The target is DNA polymerase III subunit alpha from Vibrio, possibly a single domain of it.

Target sequence: MKEYTLDDARAVADDLSDISLFLSFTSCRENEELQVIIWERLQSQIDHLQTLLLLIKMQSALKVEQDNQALN

Starting antibody Fv, numbered sequentially along each chain: VH: EVQLVESGGGLVQPGGSLRLSCAASGFTILVHYMHWVRQAPGKGLEWVARINAGGGSTRYADSVKGRFTISADTSKNTAYLQMNSLRAEDTAVYYCARDRDGGRGFTVGFDYWGQGTLVTVSS VL: DIQMTQSPSSLSASVGDRVTITCRASQDINILGENDLAWYQQKPGKAPKLLIYWGSNLQSGVPSRFSGSGSGTDFTLTISSLQPEDFATYYCQQLYKVPLTFGQGTKVEIK

Predicted starting complex, target first:
């Protein structure tokens, strides 16, 4: 199982910045189909970031529990 | 190692139902979109459905909308395709596939596929 | 829906040949500076294998004799020196918008 890190979450946040900047371009603002697609991708990246943060929190909690069992 | 294993295919009459399973290992389906792609005998590939298990969103090809339902059980790391009101044209090998993480956390291609499960819809 | 048209539908080639397969999208599939196009290889009885993503990026573990080029609506998969294991069917796929359509395939056969 891959261990997820804050670097993984940072990469998604950087992508969110790029996607949001693209919404300001004339080529996007003048194209309704493109706006819908970019909005969906923005929502997808927000969902991905939230999921990564939850997984990182759960991994930290599981690691603490495993460490406690090893000490006992 | 990433693996996808489909199951649940078989022979069914028109109007019947089947549920396909895609058991994933080596990664969590929470952070990869999962897809179903089908291939009729001797034909090309047809995208069927997508699920974002983390966010809960689903998308379908028009040919299956209202008849097929993609779902996920994240505790079992498994995606499903419930196929209702099956028709002869639904006969195909059904593959599950995961999206490739291109560093943006959304689909740029399908980097791992199962070996497929055959669904035959025939009288 | 975006139609993806591959050419040719089939071809015969010898080991060592340079092979070129084209894929045309019915609309521009460039978004966020990337061409949302993938190429796959499929051998009989096997699942497809990803070769190229974003039009030109080589997937990990794929031999460097495979390359992708093109932009907008017109894309090309090139095999610089065909090997015996490259005889297969090749598909392009757009990932710009749902439905995520594939081309009809190009079968590469031994001459």
């Amino acid at each position: 199982m891959k261990e997820y890190t804050l670097d993984d979450a940072r990469a998604v946040a950087d992508d969110l910045s790029d996607i949001s900047l693209f919404l300001s371009f004339t080529s996007c603002r003048e194209n309704e189909e493109l706006q819908v697609i970019i909005w969906e991708r923005l929502q997808s990246q927000i969902d991905h970031l939230q999921t990564l943060l939850l997984l990182i929190k759960m991994q930290s909690a599981l690691k603490v529990e495993q460490d406690n069992q090893a000490l006992n | 190692e990433v693996q996808l294993v489909e199951s649940g295919g078989g022979l069914v009459q028109p109007g019947g139902s089947l549920r396909l399973s895609c058991a994933a290992s080596g990664f969590t389906i929470l952070v990869h979109y999962m897809h179903w792609v089908r291939q009729a005998p001797g034909k090309g590939l047809e995208w069927v459905a997508r699920i974002n298990a983390g966010g809960g969103s689903t998308r379908y090809a028009d040919s299956v909308k209202g008849r097929f339902t993609i779902s996920a059980d994240t505790s079992k790391n498994t995606a499903y395709l419930q196929m209702n009101s099956l028709r002869a044209e639904d006969t195909a090998v059904y593959y599950c596939a995961r999206d490739r993480d291109g560093g943006r956390g959304f689909t740029v291609g399908f980097d791992y596929w199962g070996q497929g499960t055959l669904v035959t819809v025939s009288s | 829906d975006i139609q993806m048209t591959q050419s040719p539908s089939s071809l015969s080639a010898s080991v060592g040949d340079r092979v070129t397969i084209t894929c045309r999208a019915s609309q521009d599939i460039n978004i966020l500076g990337e061409n949302d196009l993938a190429w796959y290889q499929q051998k009989p009885g096997k699942a497809p294998k990803l070769l190229i993503y974003w039009g030109s990026n080589l997937q990990s573990g794929v031999p460097s004799r495979f390359s992708g080029s093109g932009s907008g609506t017109d894309f090309t998969l090139t095999i610089s020196s065909l090997q015996p294991e490259d005889f297969a069917t090749y598909y392009c796929q757009q990932l710009y918008k749902v439905p995520l359509t594939f081309g009809q395939g190009t079968k590469v056969e031994i001459k």

All structures and binding effects here are computed, not measured, and may be mistaken.

What happens with heavy H32Y + F110L and light I31L + G33D?

This variant is predicted to bind far more weakly than the starting design, which remains the current lead. Of the mutated residues, only light Ile31 had steady contacts, resting against the target's Leu34, Ile37, Ile38 and Arg41. The variant cannot be placed reliably on the target, so its new contacts are unknown and no single mutation can be blamed.

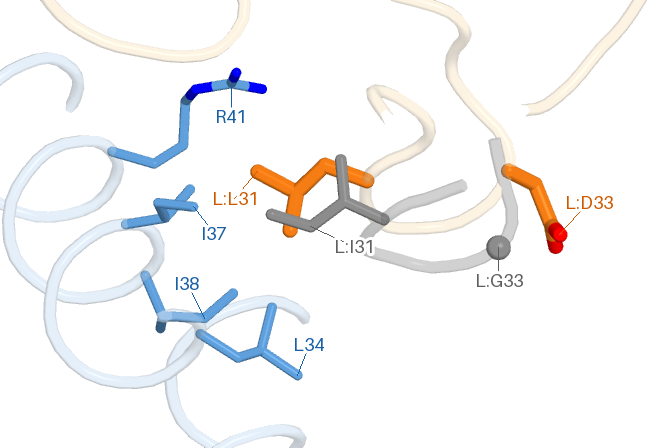
Light I31L + G33D near target Leu34, Ile37, Ile38 and Arg41, with old side chains in gray, new ones in orange and target residues in blue. Each close-up shows one of several predicted models, with close polar atoms joined by dashes; the description keeps to bonds found in a majority of the models.

How does heavy F27I + G103L fare?

It is expected to be a much weaker binder than the current lead. Heavy Phe27 only grazed target Met1, and heavy Gly103 only grazed Asp15. Replacing a glycine may restrict the shape of CDR-H3, but the variant's position is too uncertain to check this.

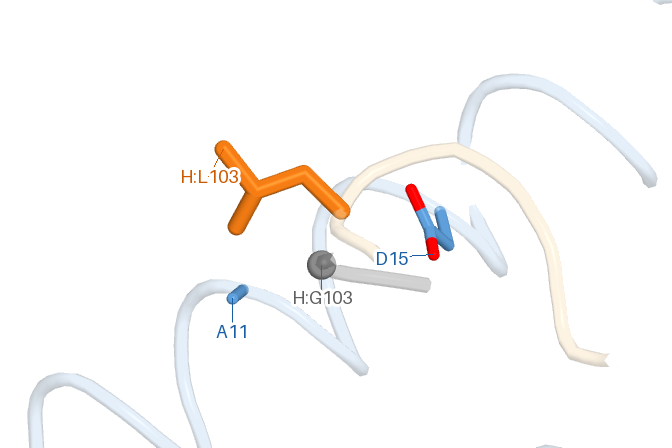
Heavy G103L beside target Ala11 and Asp15.

What about heavy T28W + F106Q with light Q27H + D36T?

Predicted binding is about the same, and the current lead stays. Heavy Trp28 lies against target Met1, where threonine lay against Tyr4. Heavy Gln106 keeps phenylalanine's contact with Arg41 and adds a hydrogen bond to it, while light His27 gains one to Glu33.

In exchange, light Thr36 gives up aspartate's salt bridge to Arg41, light Tyr96 loses its backbone hydrogen bond to that arginine, and light Ile31 loses contact with Ile38. The gains and losses may roughly cancel.

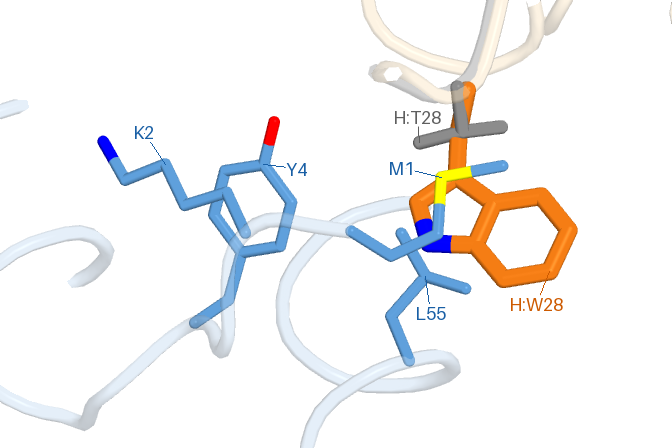
Heavy T28W among target Met1, Lys2, Tyr4 and Leu55.

What does heavy G105S + light I31D do?

The pair is predicted to bind far more weakly than the current lead, and no dependable model of the complex emerges. Heavy Gly105 only brushed target Asp15 and Gln45. Light Ile31 sat on the hydrophobic patch of Leu34, Ile37 and Ile38, where burying a charged aspartate would plausibly be costly, though that mutation is not tested alone.

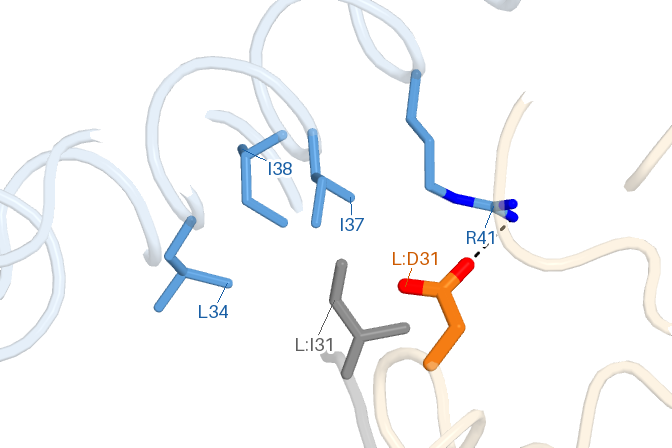
Light I31D facing target Leu34, Ile37, Ile38 and Arg41.

And heavy N52V + F106S?

A much weaker binder than the current lead is expected. Heavy Asn52 was at the edge of target Asp47, and heavy Phe106 lay against Arg41. Valine offers a carboxylate no polar partner, and serine covers much less surface than phenylalanine. Either could matter, but the new contacts cannot be established.

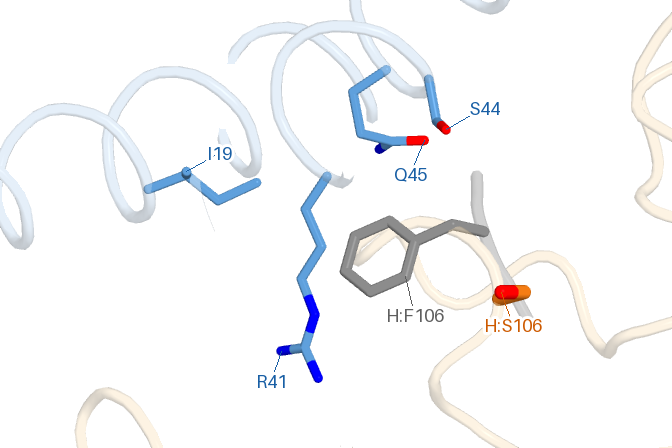
Heavy F106S near target Ile19, Arg41, Ser44 and Gln45.

What comes of light I31L + D36N?

This variant is predicted to bind far more weakly than the current lead, with no trustworthy placement. Both positions are in CDR-L1. Leucine keeps the hydrophobic character of light Ile31 but changes its branching, while asparagine removes the charge that paired light Asp36 with target Arg41. The effects of the two cannot be separated here.

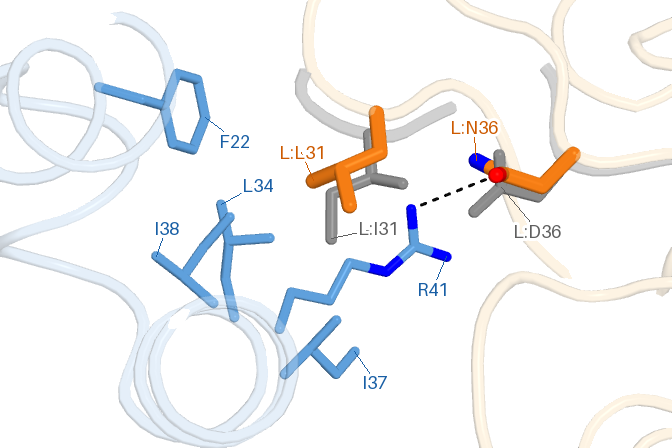
Light I31L + D36N with target Phe22, Leu34, Ile37, Ile38 and Arg41.

How do heavy T28S + R59K + R104Y and light Y96K compare with the current lead?

Together they are expected to make a much weaker binder. Heavy Thr28 contacted target Tyr4, heavy Arg59 formed a salt bridge with Glu40, and heavy Arg104 made a backbone hydrogen bond with Asp15. Light Tyr96 covered Ile37 and bonded to Arg41 through its backbone. A lysine there could be repelled by Arg41, but the variant's arrangement is too uncertain to say.

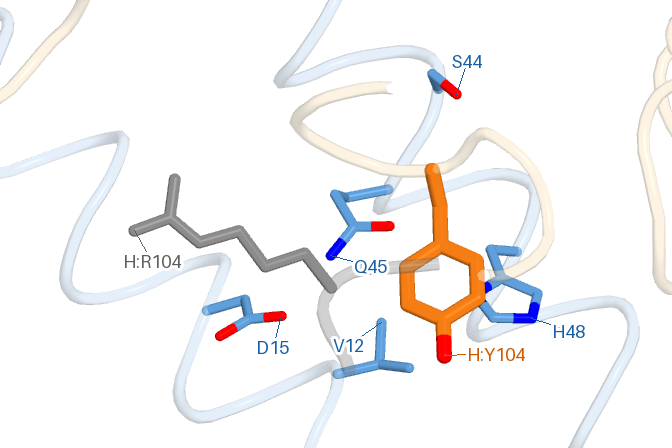
Heavy R104Y, laid onto the earlier design's pose, near target Val12, Asp15, Ser44, Gln45 and His48.

What is the effect of heavy L30S + V31Y + G105H + F106Q?

The variant is predicted to bind far more weakly than the current lead and has no well-defined position. Heavy Val31 nestled against target Tyr4 and His48, and heavy Phe106 against Arg41, while heavy Leu30 and Gly105 made only glancing contact. The larger tyrosine and histidine may crowd the interface. Glutamine at heavy 106 appeared earlier without a net loss, so it is a less obvious suspect.

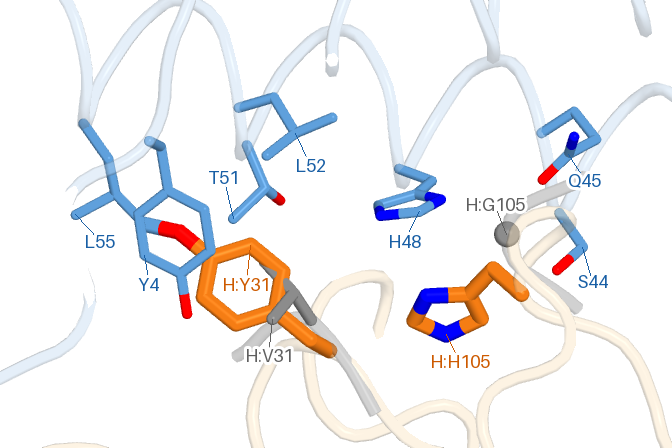
Heavy V31Y + G105H near target Tyr4, Ser44, Gln45, His48, Thr51, Leu52 and Leu55.

Where does heavy G105S + light Y96P land?

It is expected to be a weaker binder than the current lead. Heavy Gly105 had little contact to lose. Proline at light 96 removes the aromatic ring that covered target Ile37, and it constrains a CDR-L3 backbone that bonded to Arg41. That is a possible cause, although the variant's own contacts are unresolved.

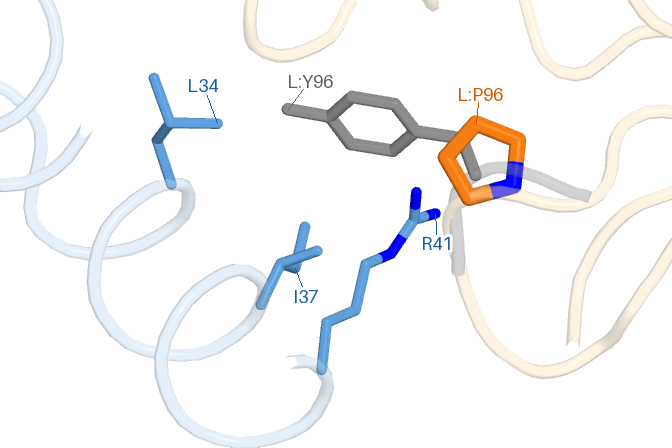
Light Y96P, laid onto the earlier design's pose, beside target Leu34, Ile37 and Arg41.

What follows from heavy T28H + Y33L with light I31Q + Y96E?

Binding is predicted to be far weaker than for the current lead, and the complex cannot be modelled with confidence. Leucine lacks the hydroxyl with which heavy Tyr33 could hydrogen-bond to target Ser44, and histidine replaces the heavy Thr28 that met Tyr4. Light Ile31 and Tyr96, which both covered Ile37, become polar and charged respectively, probably a poor match for that nonpolar surface.

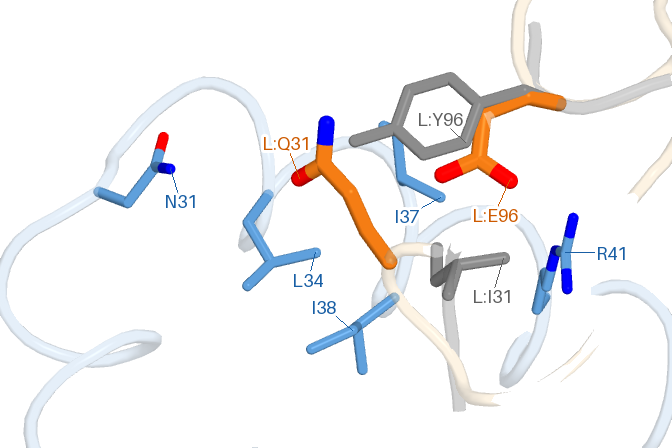
Light I31Q + Y96E near target Asn31, Leu34, Ile37, Ile38 and Arg41.

How about heavy G105R + light L32F?

This pair is predicted to bind more weakly than the current lead. Heavy Arg105, like the glycine before it, only skims target Asp15 and Gln45. Light Phe32 keeps leucine's contacts with Ile19, Phe22 and Ile38, but its neighbor, light Ile31, loses Ile37 and Ile38. The bulkier ring may push that neighbor off the patch.

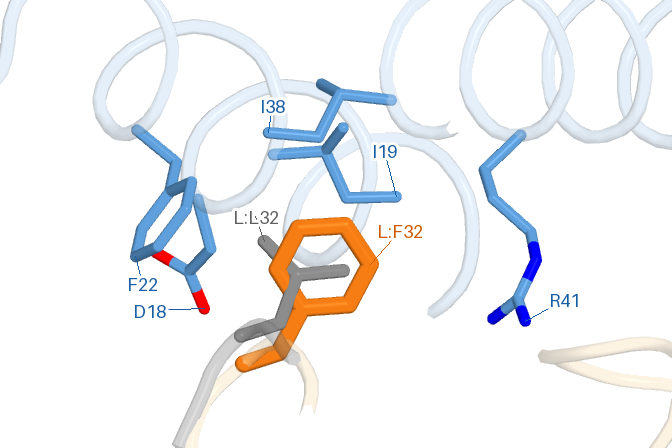
Light L32F among target Asp18, Ile19, Phe22, Ile38 and Arg41.

What do heavy H32Y + R100I + V108G and light I31L yield?

The result is expected to be a weaker binder than the current lead. None of these heavy positions holds a steady target contact before or after, so any effect they have is presumably indirect. Light Leu31 keeps isoleucine's contacts with Ile37, Ile38 and Arg41 but misses Leu34, and light Leu32 loses Ile19. Poorer coverage of the hydrophobic surface may contribute.

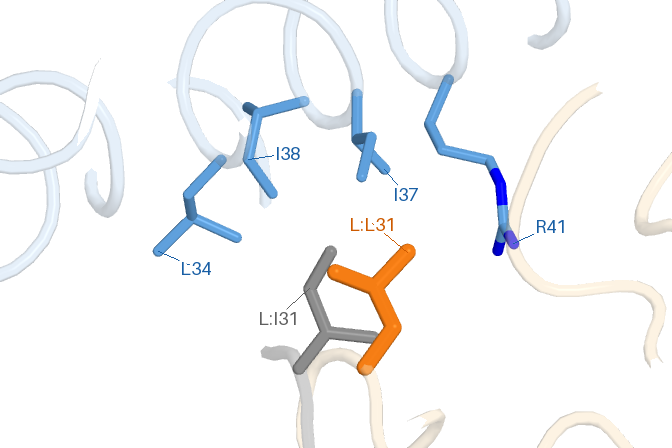
Light I31L against target Leu34, Ile37, Ile38 and Arg41.

What happens with heavy D101Y + light L95G?

The variant is predicted to bind far more weakly than the current lead, and its placement is unreliable. Heavy Asp101 lay just within reach of target His48, and light Leu95 made a backbone hydrogen bond to Arg41. Glycine retains the backbone atoms but could loosen CDR-L3, while tyrosine adds bulk to CDR-H3. The old contacts alone do not explain so large a drop.

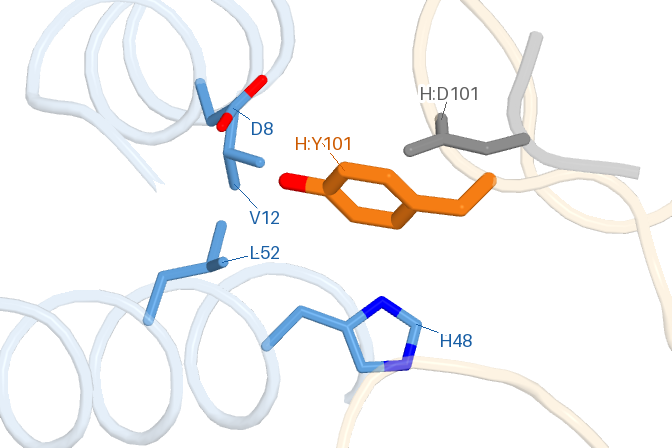
Heavy D101Y near target Asp8, Val12, His48 and Leu52.

How does heavy G54S + light N30Y fare?

It is predicted to bind more tightly and becomes the current lead, so both mutations carry forward. Heavy Gly54, in CDR-H2, hardly reached target Thr51. Serine hydrogen-bonds to it and sits against Asp47, a small hydroxyl suiting this polar stretch of helix. Heavy Thr28 also gains a backbone hydrogen bond to Tyr4, and heavy Val31 reaches Leu52.

Light 30 has no steady contact as either asparagine or tyrosine. The serine is the more visible explanation, but an indirect contribution from the tyrosine remains possible.

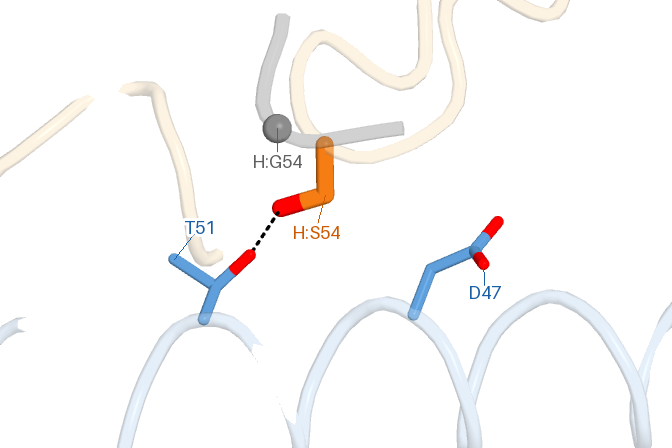
Heavy G54S beside target Asp47 and Thr51.

What does heavy T107Y + light I31V do?

It is expected to be a much weaker binder than the current lead, which is kept. In that lead, heavy Thr107 rests against target Arg41 and hydrogen-bonds to it, whereas tyrosine makes no steady contact. Light Val31, a carbon shorter than isoleucine, only brushes Leu34, Ile38 and Arg41, suggesting that this site needs more reach.

Heavy Phe106 gains contact with Arg41, but heavy Arg50 loses its salt bridge to Glu40, and the recent gains at Tyr4 and Leu52 disappear.

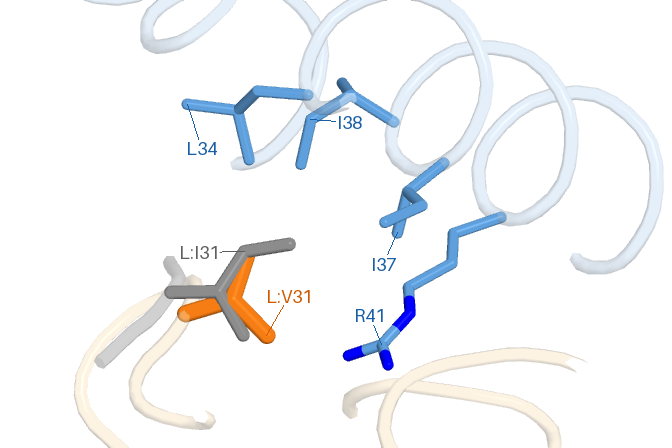
Light I31V facing target Leu34, Ile37, Ile38 and Arg41.

And heavy F27M + N52K + G105S with light I31L?

This variant is expected to be a stronger binder and takes over as the current lead, with all four mutations retained. Heavy Lys52 forms a salt bridge with target Asp47, which asparagine only approached. Heavy Ser105 settles against Arg41, which glycine only grazed, while heavy Met27, like phenylalanine, stays at the fringe of Met1. Light Leu31 keeps Leu34 and Ile38 and trades Ile37 and Arg41 for Phe22.

Heavy Ser54 adds a hydrogen bond to Asp47 and closer contact with Thr51, and heavy Leu30 meets Leu55, although heavy Thr28 loses Tyr4 and heavy Val31 loses Leu52. The new charge pair is a plausible source of the gain. Light I31L and heavy G105S both appeared in variants predicted to bind more weakly, so their value may depend on the accompanying residues.

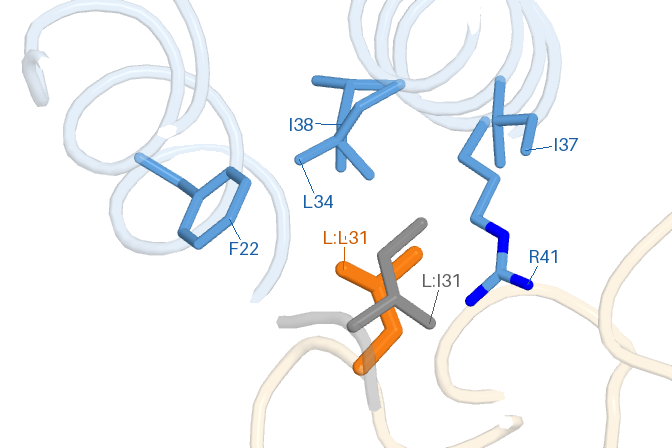
Light I31L with target Phe22, Leu34, Ile37, Ile38 and Arg41.

What comes of heavy K52N + S54G + S105G with light D36N?

The variant is predicted to bind more weakly, so the current lead stands. The heavy mutations restore the starting residues, removing the salt bridge to target Asp47, the hydrogen bonds to Asp47 and Thr51, and serine's contact with Arg41. Light Asn36 offers Arg41 a neutral hydrogen bond in place of a salt bridge.

Heavy Phe106 moves from His48 to Arg41, light Leu31 trades Leu34 for Arg41, and heavy Val31 regains Leu52, while heavy Asp101 loses a hydrogen bond to Tyr4. The lost polar pairings probably outweigh the gains, though their individual shares are unknown.

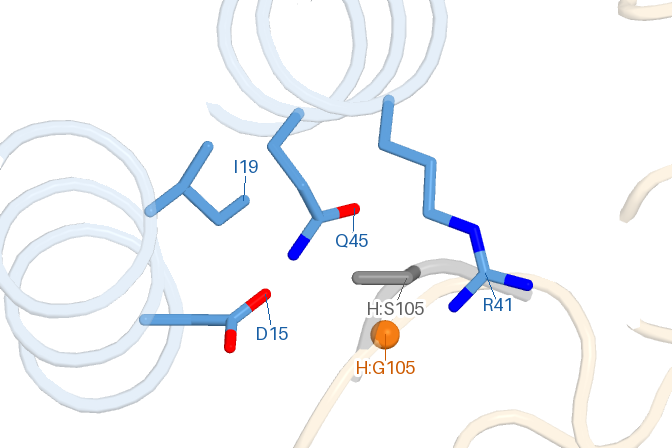
Heavy S105G near target Asp15, Ile19, Arg41 and Gln45.

Which design comes out best overall?

It carries heavy F27M + N52K + G54S + G105S and light N30Y + I31L. It is predicted to bind far more tightly than the starting design, with moderate confidence in the modelled interface.

Final sequence: VH: EVQLVESGGGLVQPGGSLRLSCAASGMTILVHYMHWVRQAPGKGLEWVARIKASGGSTRYADSVKGRFTISADTSKNTAYLQMNSLRAEDTAVYYCARDRDGGRSFTVGFDYWGQGTLVTVSS VL: DIQMTQSPSSLSASVGDRVTITCRASQDIYLLGENDLAWYQQKPGKAPKLLIYWGSNLQSGVPSRFSGSGSGTDFTLTISSLQPEDFATYYCQQLYKVPLTFGQGTKVEIK

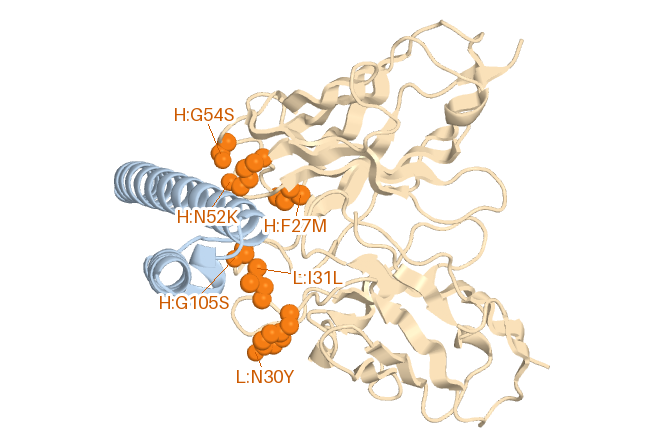
The whole final complex, with the target in pale blue, the binder in pale orange and side chains that differ from the start as orange spheres.

What does this target want from a binder?

The predictions favor leucine-sized hydrophobic side chains at light 31 and 32, covering target Ile19, Phe22, Leu34 and Ile38, with light Tyr96 over Ile37. They also favor complementary charges along the helix: light Lys97 for Glu33, heavy Arg50 and Arg59 for Glu40, light Asp36 for Arg41, and heavy Lys52 for Asp47.

Hydroxyl groups suit the polar surface, with heavy Tyr33 at Ser44 and heavy Ser54 at Asp47 and Thr51, and a small residue at heavy 105 fits beside Arg41. Heavy Leu30, Val31 and Phe106 supply nonpolar contact around Tyr4, His48 and Leu55, while heavy Asp101 pairs with Lys2.

The predictions disfavor polar or shorter residues at light 31, extra bulk at light 32, loss of the ring at light 96, and large replacements at heavy 101, 103, 105 and 107. Removing the charge at light 36 never brought a predicted gain. Because every variant combined mutations, these preferences are inferences from combinations.